# Mutating a nanobody against a DUF1275 domain-containing protein

Target, a DUF1275 domain-containing protein from leotiomyceta: MRDESHLRNILLPHKCHLMASRLSHLGDAISLLIAGLYTVAGQAHFTDRLTPDLASNIETMTQNTYVAFGGLGMNYAPFKQFLGAFDLGAAILLWRRPTRRAGLLTAVIGFGGGLYGQISTGKDITQVAAFLGLALVGLLCSR

Starting nanobody, numbered sequentially along the chain: EVQLVESGGGVVQPGGSLRLSCVASRIDYKLYFVAWYRQTPGNQRDWLATIAKSGAAAYADSVKGRFTVSRDNAKNTVYLQMNSLRPEDTALYYCRDQNDGYWGQGTLVTVSS

Predicted starting complex, target first:
């Protein structure tokens, strides 16, 4: 008969260390995934040479975002460059371990803006909500 | 299937004005984000303007101040008012439903003296 009280006391600290290690690895994996997404999306604001179909879709989304937010008082061309810089900036923060939490917070803002854009246009929110949820999980795991 | 229908194209003298209209082929398809594009032979389609269901609008820098996009939600119709037209505005003009990506067949605008 196993002493469950004794094993529970031994296993609880070990399970806490394993859980913390799993959460840290998960947070890192999520951060790198989102960094990749933002890198590919960010470059698509500036060029269509690498991902021409994505660049076309990004242009459409940029036009819709510009309208939804009133361009933040900018003309369209500077606004497009701002979004590209925002995406690449978030990607840089996420790629570097010391800035990863700031990158995840930036990504939550970006996906939150995307969610607002989808709700405002009556489009399906499933994908952007999933990415927002993923970014929030990453943020929790990065503690 | 939904197709957008443009109308109002024609021939106009430089400095003139035209108003284009855009509707959906199905009465039950509500227009949300609608954009206007134009295309000259041998070139890609250029974005001109986008309008949201709320009436909020954005313009390409090349047409800001000359073109105005508007909508009448009761008629489910989007308009492009083009003023101070120039020969370089001669193109095939398209509307596009930005939510689902439906295009029209285009309406020709010719600006010629």
């Amino acid at each position: 008969m196993r002493d469950e009280s004794h094993l529970r006391n031994i296993l609880l600290p070990h399970k806490c260390h394993l859980m913390a290690s799993r959460l840290s690895h998960l947070g890192d994996a999520i951060s790198l995934l989102i960094a990749g997404l933002y890198t590919v999306a960010g470059q698509a604001h500036f060029t269509d040479r690498l991902t021409p179909d994505l660049a076309s879709n990004i242009e459409t989304m940029t036009q819709n975002t510009y309208v939804a937010f009133g361009g933040l008082g900018m003309n369209y061309a500077p606004f497009k460059q701002f979004l590209g810089a925002f995406d690449l900036g978030a990607a840089i923060l996420l790629w570097r371990r010391p800035t990863r939490r700031a990158g995840l917070l930036t990504a939550v803002i970006g996906f939150g803006g995307g969610l607002y854009g989808q709700i405002s246009t009556g489009k399906d929110i499933t994908q952007v909500a999933a990415f927002l949820g993923l970014a929030l999980v990453g943020l929790l795991c990065s503690r | 299937e939904v197709q957008l229908v443009e109308s109002g194209g024609g021939v106009v003298q430089p400095g003139g004005s035209l108003r284009l209209s855009c509707v959906a082929s199905r009465i039950d398809y509500k227009l949300y984000f609608v954009a206007w594009y134009r295309q000259t032979p041998g070139n890609q389609r250029d974005w001109l303007a986008t309008i949201a269901k709320s009436g909020a609008a954005a313009y390409a820098d090349s047409v800001k101040g000359r073109f105005t996009v508007s909508r009448d939600n009761a008629k489910n119709t989007v308009y492009l008012q083009m003023n101070s037209l120039r020969p370089e505005d001669t193109a095939l003009y398209y509307c596009r439903d930005q939510n689902d990506g439906y295009w029209g067949q285009g309406t020709l605008v010719t600006v010629s003296s």

All structures and binding outcomes here are computed predictions, untested by experiment.

## Trial 1: Tyr32Glu + Ala56Gly + Ala58Val + Gln98Leu

These mutations were predicted to be damaging, and the variant could not be placed reliably on the target. In CDR3, Gln98 had hydrogen-bonded to target Gln63, which a leucine side chain cannot do. In CDR2, valine added bulk where Ala58 rested against target Tyr66 and Val67. Either change may have contributed.

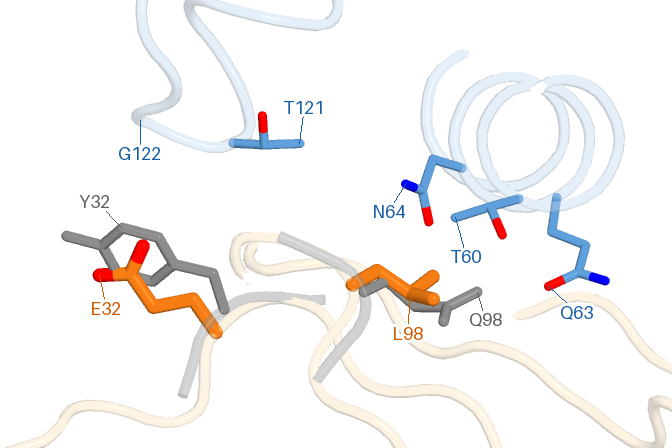
Gln98Leu and Tyr32Glu overlaid on the parent pose near target Thr60, Gln63 and Thr121, with old side chains gray, new ones orange and target residues blue. The close-ups each come from a single predicted structure, whose polar contacts are dashed; some don't hold up in repeat predictions, and the text doesn't count them.

## Trial 2: Phe33Trp + Ala57Leu + Arg96Thr

Computed binding went down, and no dependable pose emerged. Phe33 in CDR1 had lain against target Asn64, Val67 and Thr121, where tryptophan may have been too large. Threonine was probably too short to replace the hydrogen bond from Arg96 in CDR3 to target Thr60.

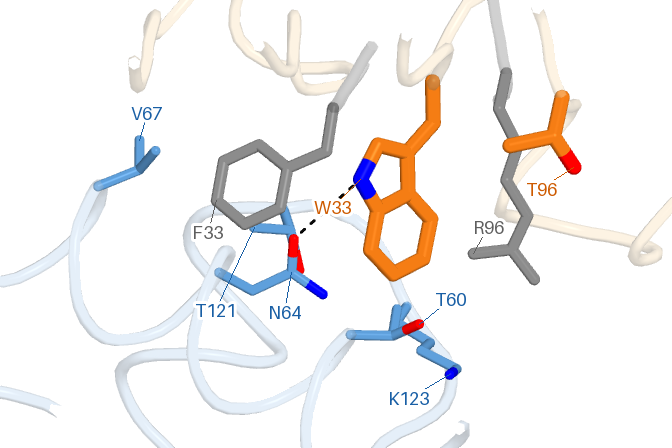
Phe33Trp and Arg96Thr near target Thr60, Asn64, Val67 and Thr121.

## Trial 3: Thr50Tyr + Arg96Thr + Asn99Ser

This variant was expected to be a weaker binder, and its position was uncertain. Tyrosine put a large ring where Thr50 in CDR2 met target Val67. The CDR3 mutations shortened both Arg96 and Asn99, which had hydrogen-bonded to target Thr121 and Lys123. The effects could not be separated.

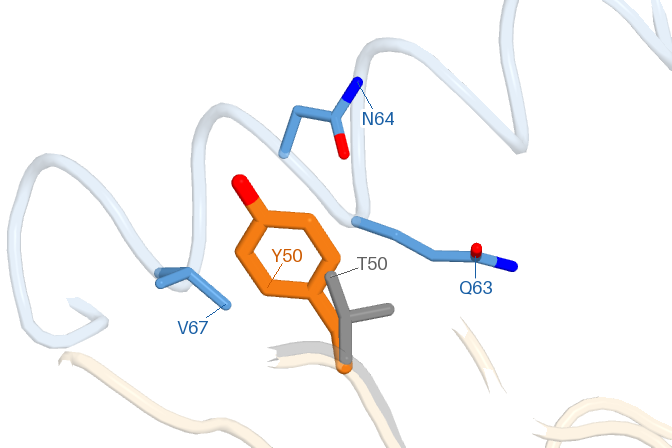
Thr50Tyr overlaid on the parent pose beside target Gln63, Asn64 and Val67.

## Trial 4: Phe33Thr + Ala52Tyr + Tyr59Leu

The result was a predicted loss, without a trustworthy complex. Threonine removed the ring that had touched target Asn64, Val67 and Thr121. In CDR2, Ala52 had only grazed target Val67, and Tyr59 had done likewise with target Tyr66 and Tyr76. Tyrosine at 52 may have needed more room than was available.

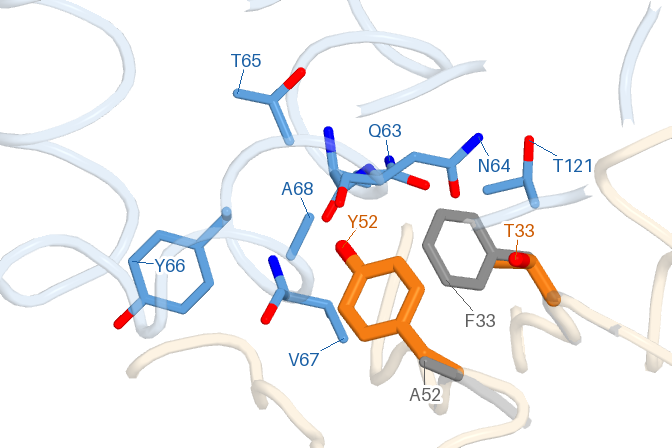
Ala52Tyr and Phe33Thr overlaid on the parent pose near target Asn64, Val67 and Thr121.

## Trial 5: Phe33Glu + Thr50Lys + Arg96Trp + Asn99Arg

This set was predicted to be damaging and left the binding mode unresolved. Positions 33 and 50 had both touched the hydrophobic target Val67, and both became charged. Burying a charge is usually costly, though the replacement of two hydrogen-bonding CDR3 residues could also explain the result.

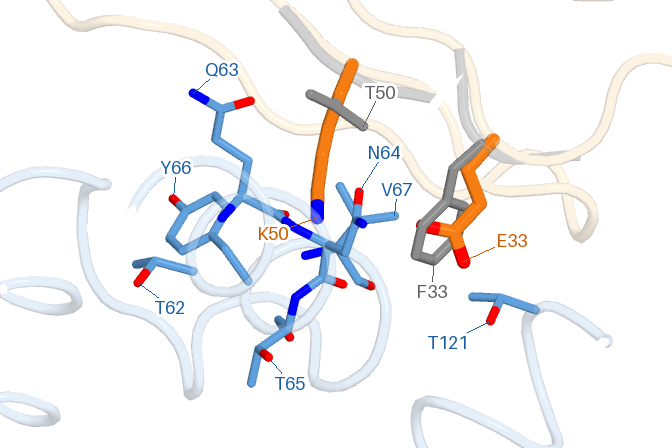
Thr50Lys and Phe33Glu overlaid on the parent pose near target Asn64, Val67 and Thr121.

## Trial 6: Tyr32Phe + Thr50Phe + Ala52Val + Ala56Trp

Computed binding fell, with no convincing placement. Tyr32 had lacked a lasting contact, but Thr50, Ala52 and Ala56 all lay near target Val67. Enlarging them together may have crowded that surface, even though the new side chains were hydrophobic.

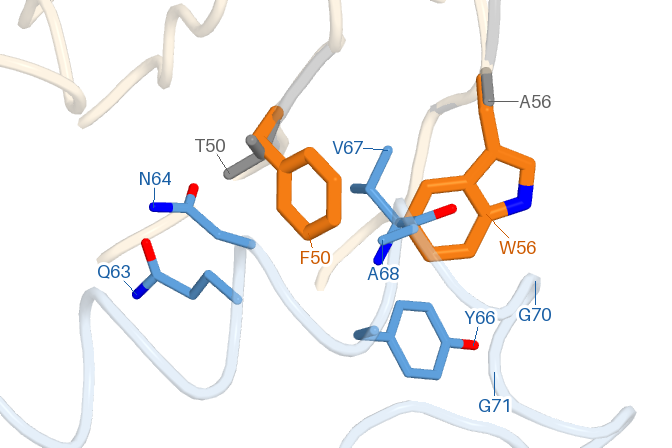
Ala56Trp and Thr50Phe overlaid on the parent pose near target Tyr66, Val67 and Ala68.

## Trial 7: Arg96Ser

This mutation alone gave a predicted loss and an unreliable pose. Arg96 had hydrogen-bonded to target Thr60, and serine has neither its reach nor its charge. This suggested that position 96 favored a long, basic side chain, and that Arg96Thr could have hurt the earlier variants. The starting nanobody remained the parent sequence.

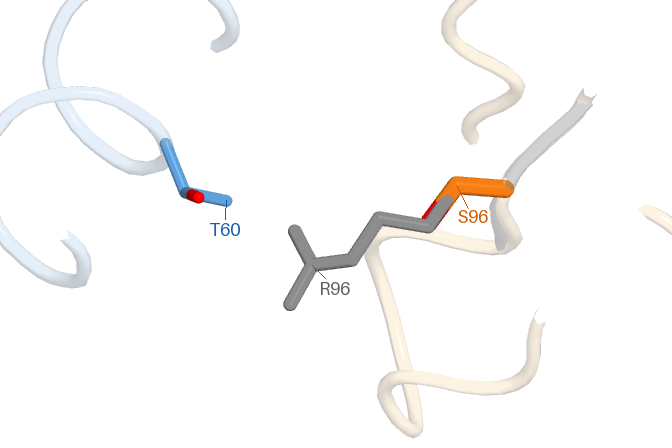
Arg96Ser overlaid on the parent pose beside target Thr60.

## Trial 8: Tyr32Ile + Ala52His + Ala56Lys

These mutations were predicted to be advantageous and became part of the parent sequence. Ile32 settled against target Thr121, where tyrosine had made no lasting contact. His52 and Lys56, replacing alanines that only brushed target Val67, hydrogen-bonded to the backbone of target Ser120 and Ala68, respectively. The nanobody's Lys64 also gained a bond to target Tyr66. Longer polar side chains seemed to reach backbone groups that alanine could not, although no mutation was tested alone.

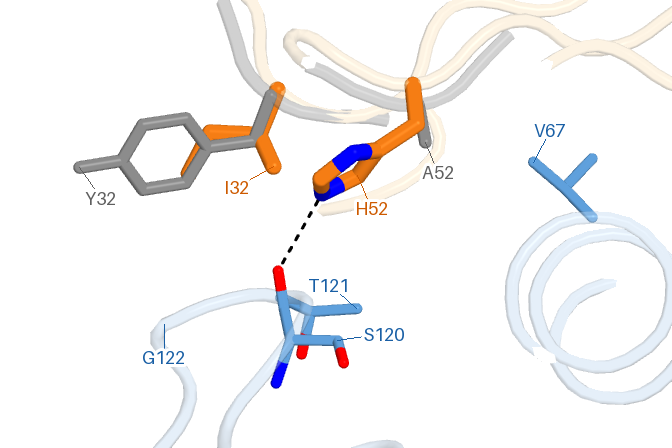
Tyr32Ile and Ala52His near target Val67, Ser120 and Thr121.

## Trial 9: Leu31Gly

Computed binding went up, and Gly31 joined the parent sequence. Neither residue at this CDR1 position made steady contact with the target. Elsewhere, Lys56 gained a hydrogen bond to the backbone of target Val67, while His52 lost its bond to that of target Ser120. Glycine may have let the loop relax, but the contacts did not explain the gain.

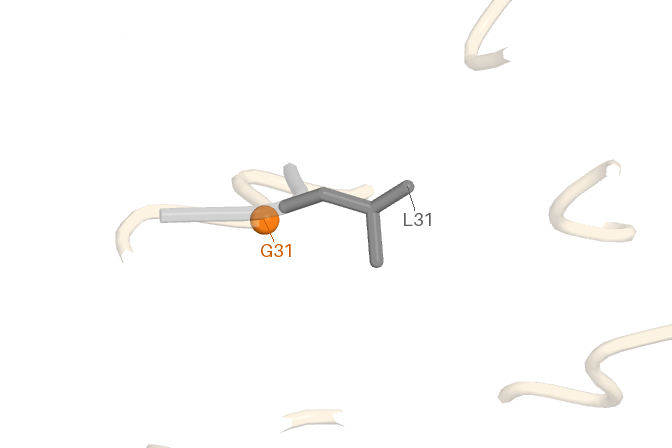
Leu31Gly, with no target residue near enough to show.

## Trial 10: Phe33Tyr + Lys56Phe + Ala57Phe + Asn99Gln

A large predicted loss followed, and the pose became uncertain. Phenylalanine could not supply the hydrogen bonds that Lys56 had made to the backbone of target Val67 and Ala68. The other mutations enlarged side chains near target Val67 and Lys123, so crowding was also possible.

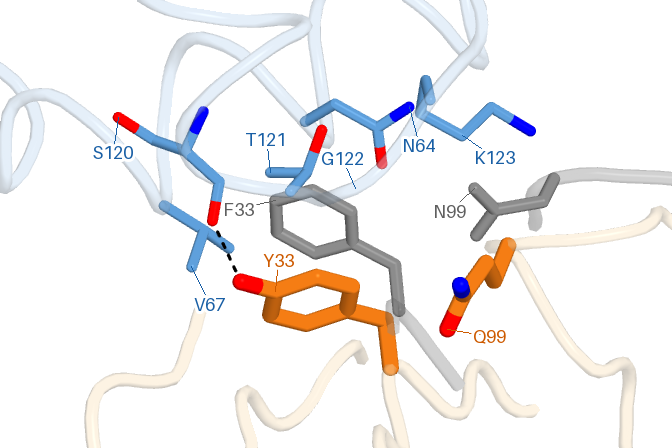
Phe33Tyr and Asn99Gln near target Asn64, Val67, Thr121 and Lys123.

## Trial 11: Ile32Glu + His52Ala + Ala57Thr + Gln98Leu

The variant was expected to be a much weaker binder and could not be positioned with confidence. Glutamate introduced a charge where Ile32 had leaned on target Thr121, and leucine removed the polar group that bonded to target Gln63. His52 and Ala57 had made only slight contacts in this parent sequence.

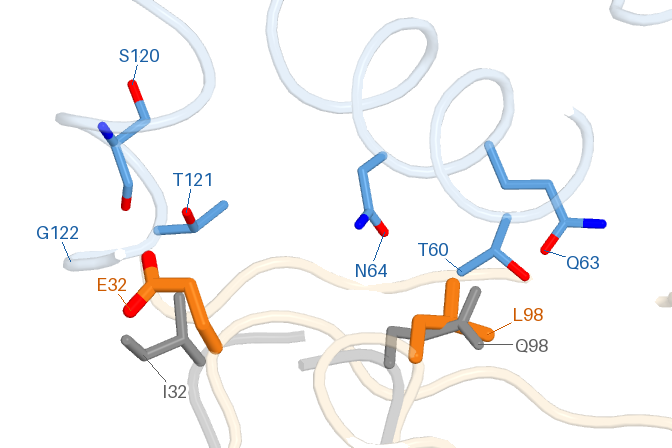
Gln98Leu and Ile32Glu near target Thr60, Gln63 and Thr121.

## Trial 12: Ile32Leu + Ala58Tyr + Tyr59Met + Arg96His

This combination was predicted to be severely damaging, with no reliable binding mode. Ala58 had fitted against target Tyr66 and Val67, perhaps too closely to admit a ring. Histidine, shorter than arginine and mostly uncharged, may also have been a poor substitute beside target Thr60.

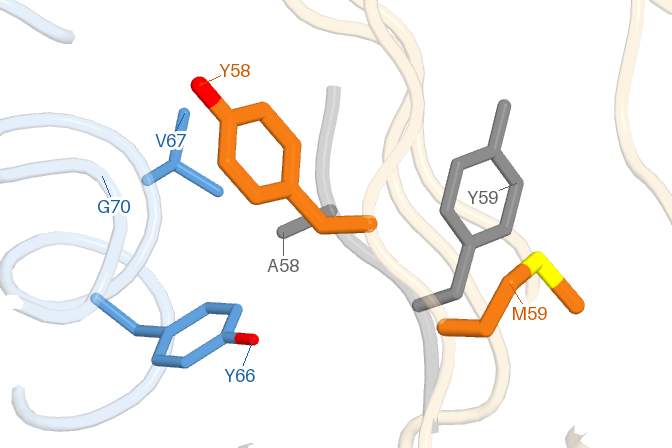
Ala58Tyr and Tyr59Met near target Tyr66, Val67 and Gly70.

## Trial 13: Phe33Ala + Lys53Arg + Tyr59Gly + Asp100Asn

These mutations gave a predicted gain and were carried into the parent sequence. Ala33 kept only the contact with target Thr121, while His52 now lay against target Asn64 and Val67 and bonded to the Asn64 backbone. Removing the phenyl ring had plausibly made room for histidine.

Arg53 in CDR2 hydrogen-bonded to the backbone of target Ile119, whereas lysine had made no lasting contact. Position 59 stayed marginal, and position 100 stayed out of contact. The gain came despite Ile32 loosening from target Thr121 and Lys56 from target Val67.

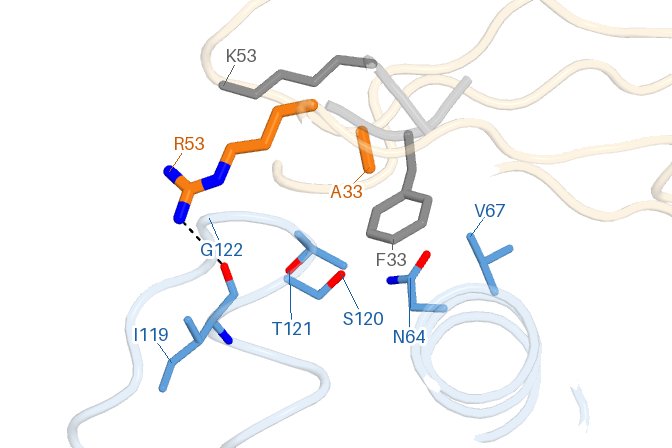
Phe33Ala and Lys53Arg near target Asn64, Val67, Ile119 and Thr121.

## Trial 14: Val34Met + Ser54Asn + Arg96Lys

These mutations were predicted to be tolerated, with little change in binding, and the parent sequence stayed as it was. Lys96 preserved the hydrogen bond to target Thr60, consistent with a preference for a long, basic residue. Positions 34 and 54 remained out of contact. Ile32 and Gln98 regained contacts with target Thr121 and Thr60, perhaps offsetting the bonds His52 lost to target Asn64 and Ser120.

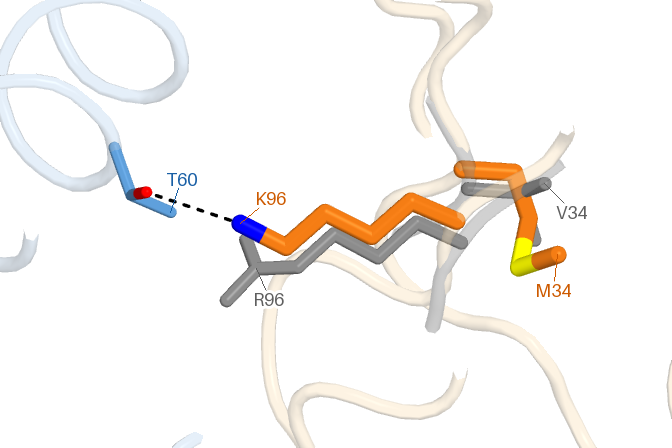
Arg96Lys and Val34Met, with target Thr60.

## Trial 15: Tyr29Phe + Val34Met + Arg96Lys + Gln98Asp

Computed binding rose, making this the new parent sequence. Where Gln98 had bonded to target Gln63, Asp98 hydrogen-bonded to target Asn64 and engaged target Lys123 through both a salt bridge and its own backbone. His52 switched from the backbone of target Asn64 to its side chain, and Arg53 came to rest on target Thr121.

Phe29 and Met34 made no lasting contact. Lys96 now only skimmed target Thr60, so that bond was dispensable here. Since Val34Met and Arg96Lys had appeared in a neutral variant, the new charge pair was a plausible source of the gain, although Gln98Asp was not isolated.

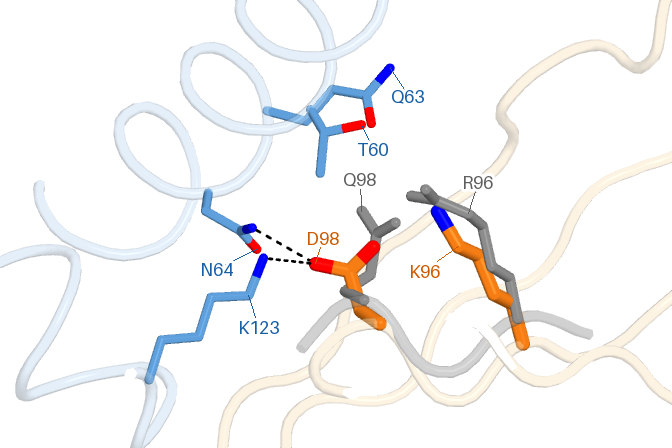
Gln98Asp and Arg96Lys near target Thr60, Gln63, Asn64 and Lys123.

## Trial 16: Gly59Tyr

Restoring the original tyrosine was predicted to be strongly damaging. Both residues only grazed target Tyr66 and Tyr76. Yet Ala33 and Arg53 lost contact with target Thr121, and His52 lost its bond to target Ser120, while the nanobody's Lys64 gained one to target Tyr66. In this background, glycine seemed to act indirectly, perhaps by letting CDR2 sit more favorably.

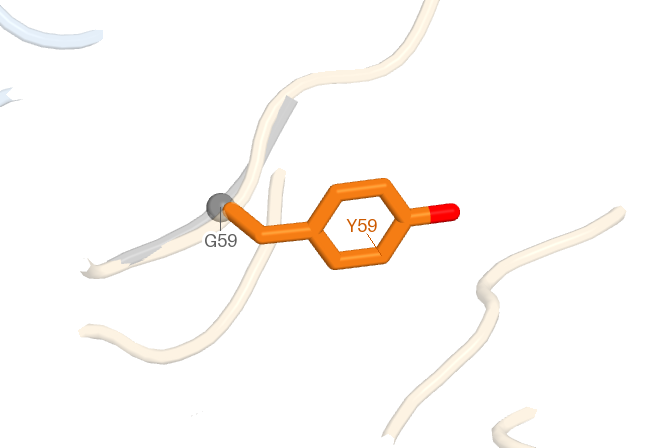
Gly59Tyr, with no target residue close enough to appear.

## Trial 17: Ile32Leu + Thr50Asp + Lys56Met + Asn99Arg

Computed binding dropped sharply, and no credible pose remained. Methionine could not reproduce the hydrogen bonds from Lys56 to target Tyr116 and the Ala68 backbone. Aspartate put a charge beside target Val67, and arginine brought a positive charge toward target Lys123. Any of these could have contributed.

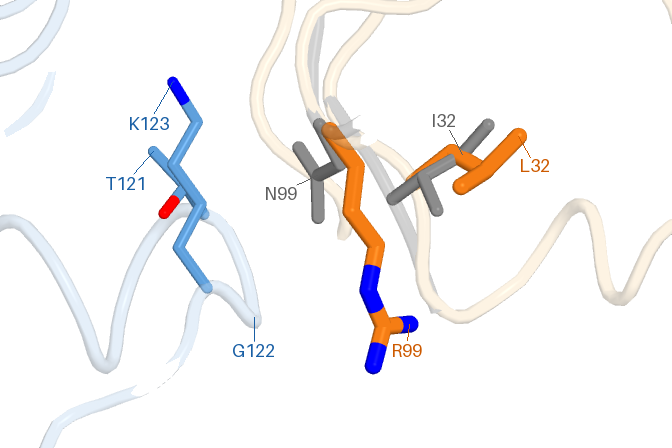
Asn99Arg and Ile32Leu overlaid on the parent pose near target Thr121, Gly122 and Lys123.

## Trial 18: His52Tyr

This single mutation produced a large predicted loss. His52 had hydrogen-bonded to target Asn64 and Ser120 while nestling among target Val67, Ala68 and Thr121. Tyrosine still bonded to target Asn64 and reached the backbone of target Gln63, but left target Ser120 and Ala68.

Ala33 and Thr50 lost their contacts with target Thr121 and Val67, and Arg53 lost its bond to target Ile119, although Asn99 gained one to the backbone of target Gly122. The larger ring apparently made its own bonds at its neighbors' expense.

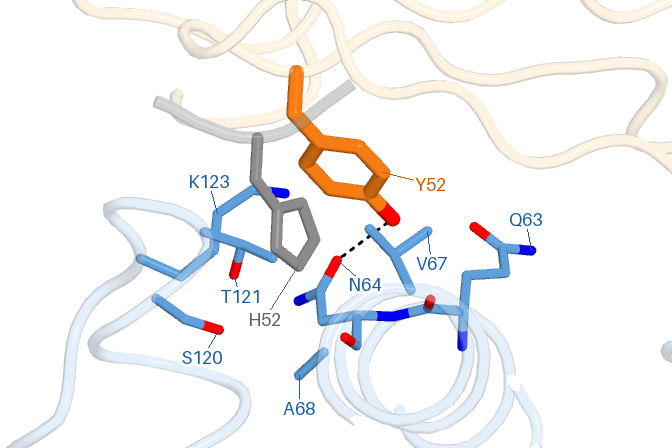
His52Tyr among target Gln63, Asn64, Val67, Ser120 and Thr121.

## What the predictions favor

The best design came from trial 15 and retained the mutations of trials 8, 9 and 13. It had a confidently modelled interface and was expected to be a far stronger binder than the starting nanobody.

Final sequence: EVQLVESGGGVVQPGGSLRLSCVASRIDFKGIAMAWYRQTPGNQRDWLATIHRSGKAAGADSVKGRFTVSRDNAKNTVYLQMNSLRPEDTALYYCKDDNNGYWGQGTLVTVSS

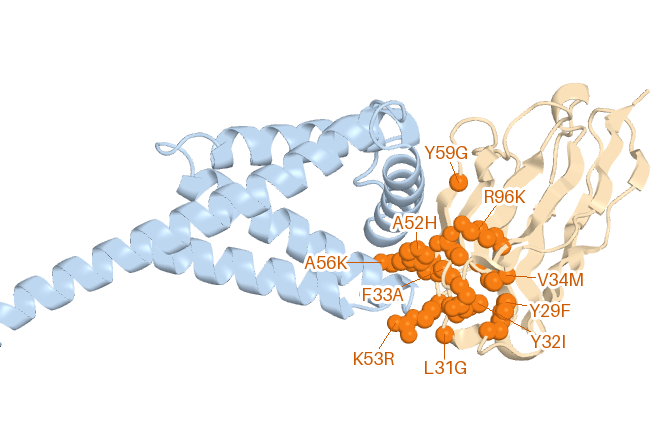
The final complex, with the target pale blue, the nanobody pale orange and the mutated side chains as orange spheres.

The predictions favored a compact, hydrogen-bonding histidine at nanobody position 52, bridging target Asn64 and Ser120, with a small Ala33 nearby. Long, basic residues at 53 and 56 reached the backbone of target Ile119 and Ala68. In CDR3, acidic Asp98 paired with target Lys123, and the short amide of Asn99 bonded to the backbone of target Thr121.

Small Thr50 and Ala58 covered target Val67. The unmutated framework added Tyr37 and Trp47 around target Gln63, and Asp61 and Lys64 around target Asn75 and Tyr76. Glycine was favored at 31 and 59, apparently for indirect reasons, and position 96 accepted arginine or lysine.

The clearest things to avoid were tyrosine at 52 or 59 in the final background and serine at 96 in the starting one. Less certainly, because these changes came only in combinations, the predictions disfavored bulk or charge at 50, larger residues at 57 and 58, and nonpolar replacements for the hydrogen-bonding side chains at 56 and 98.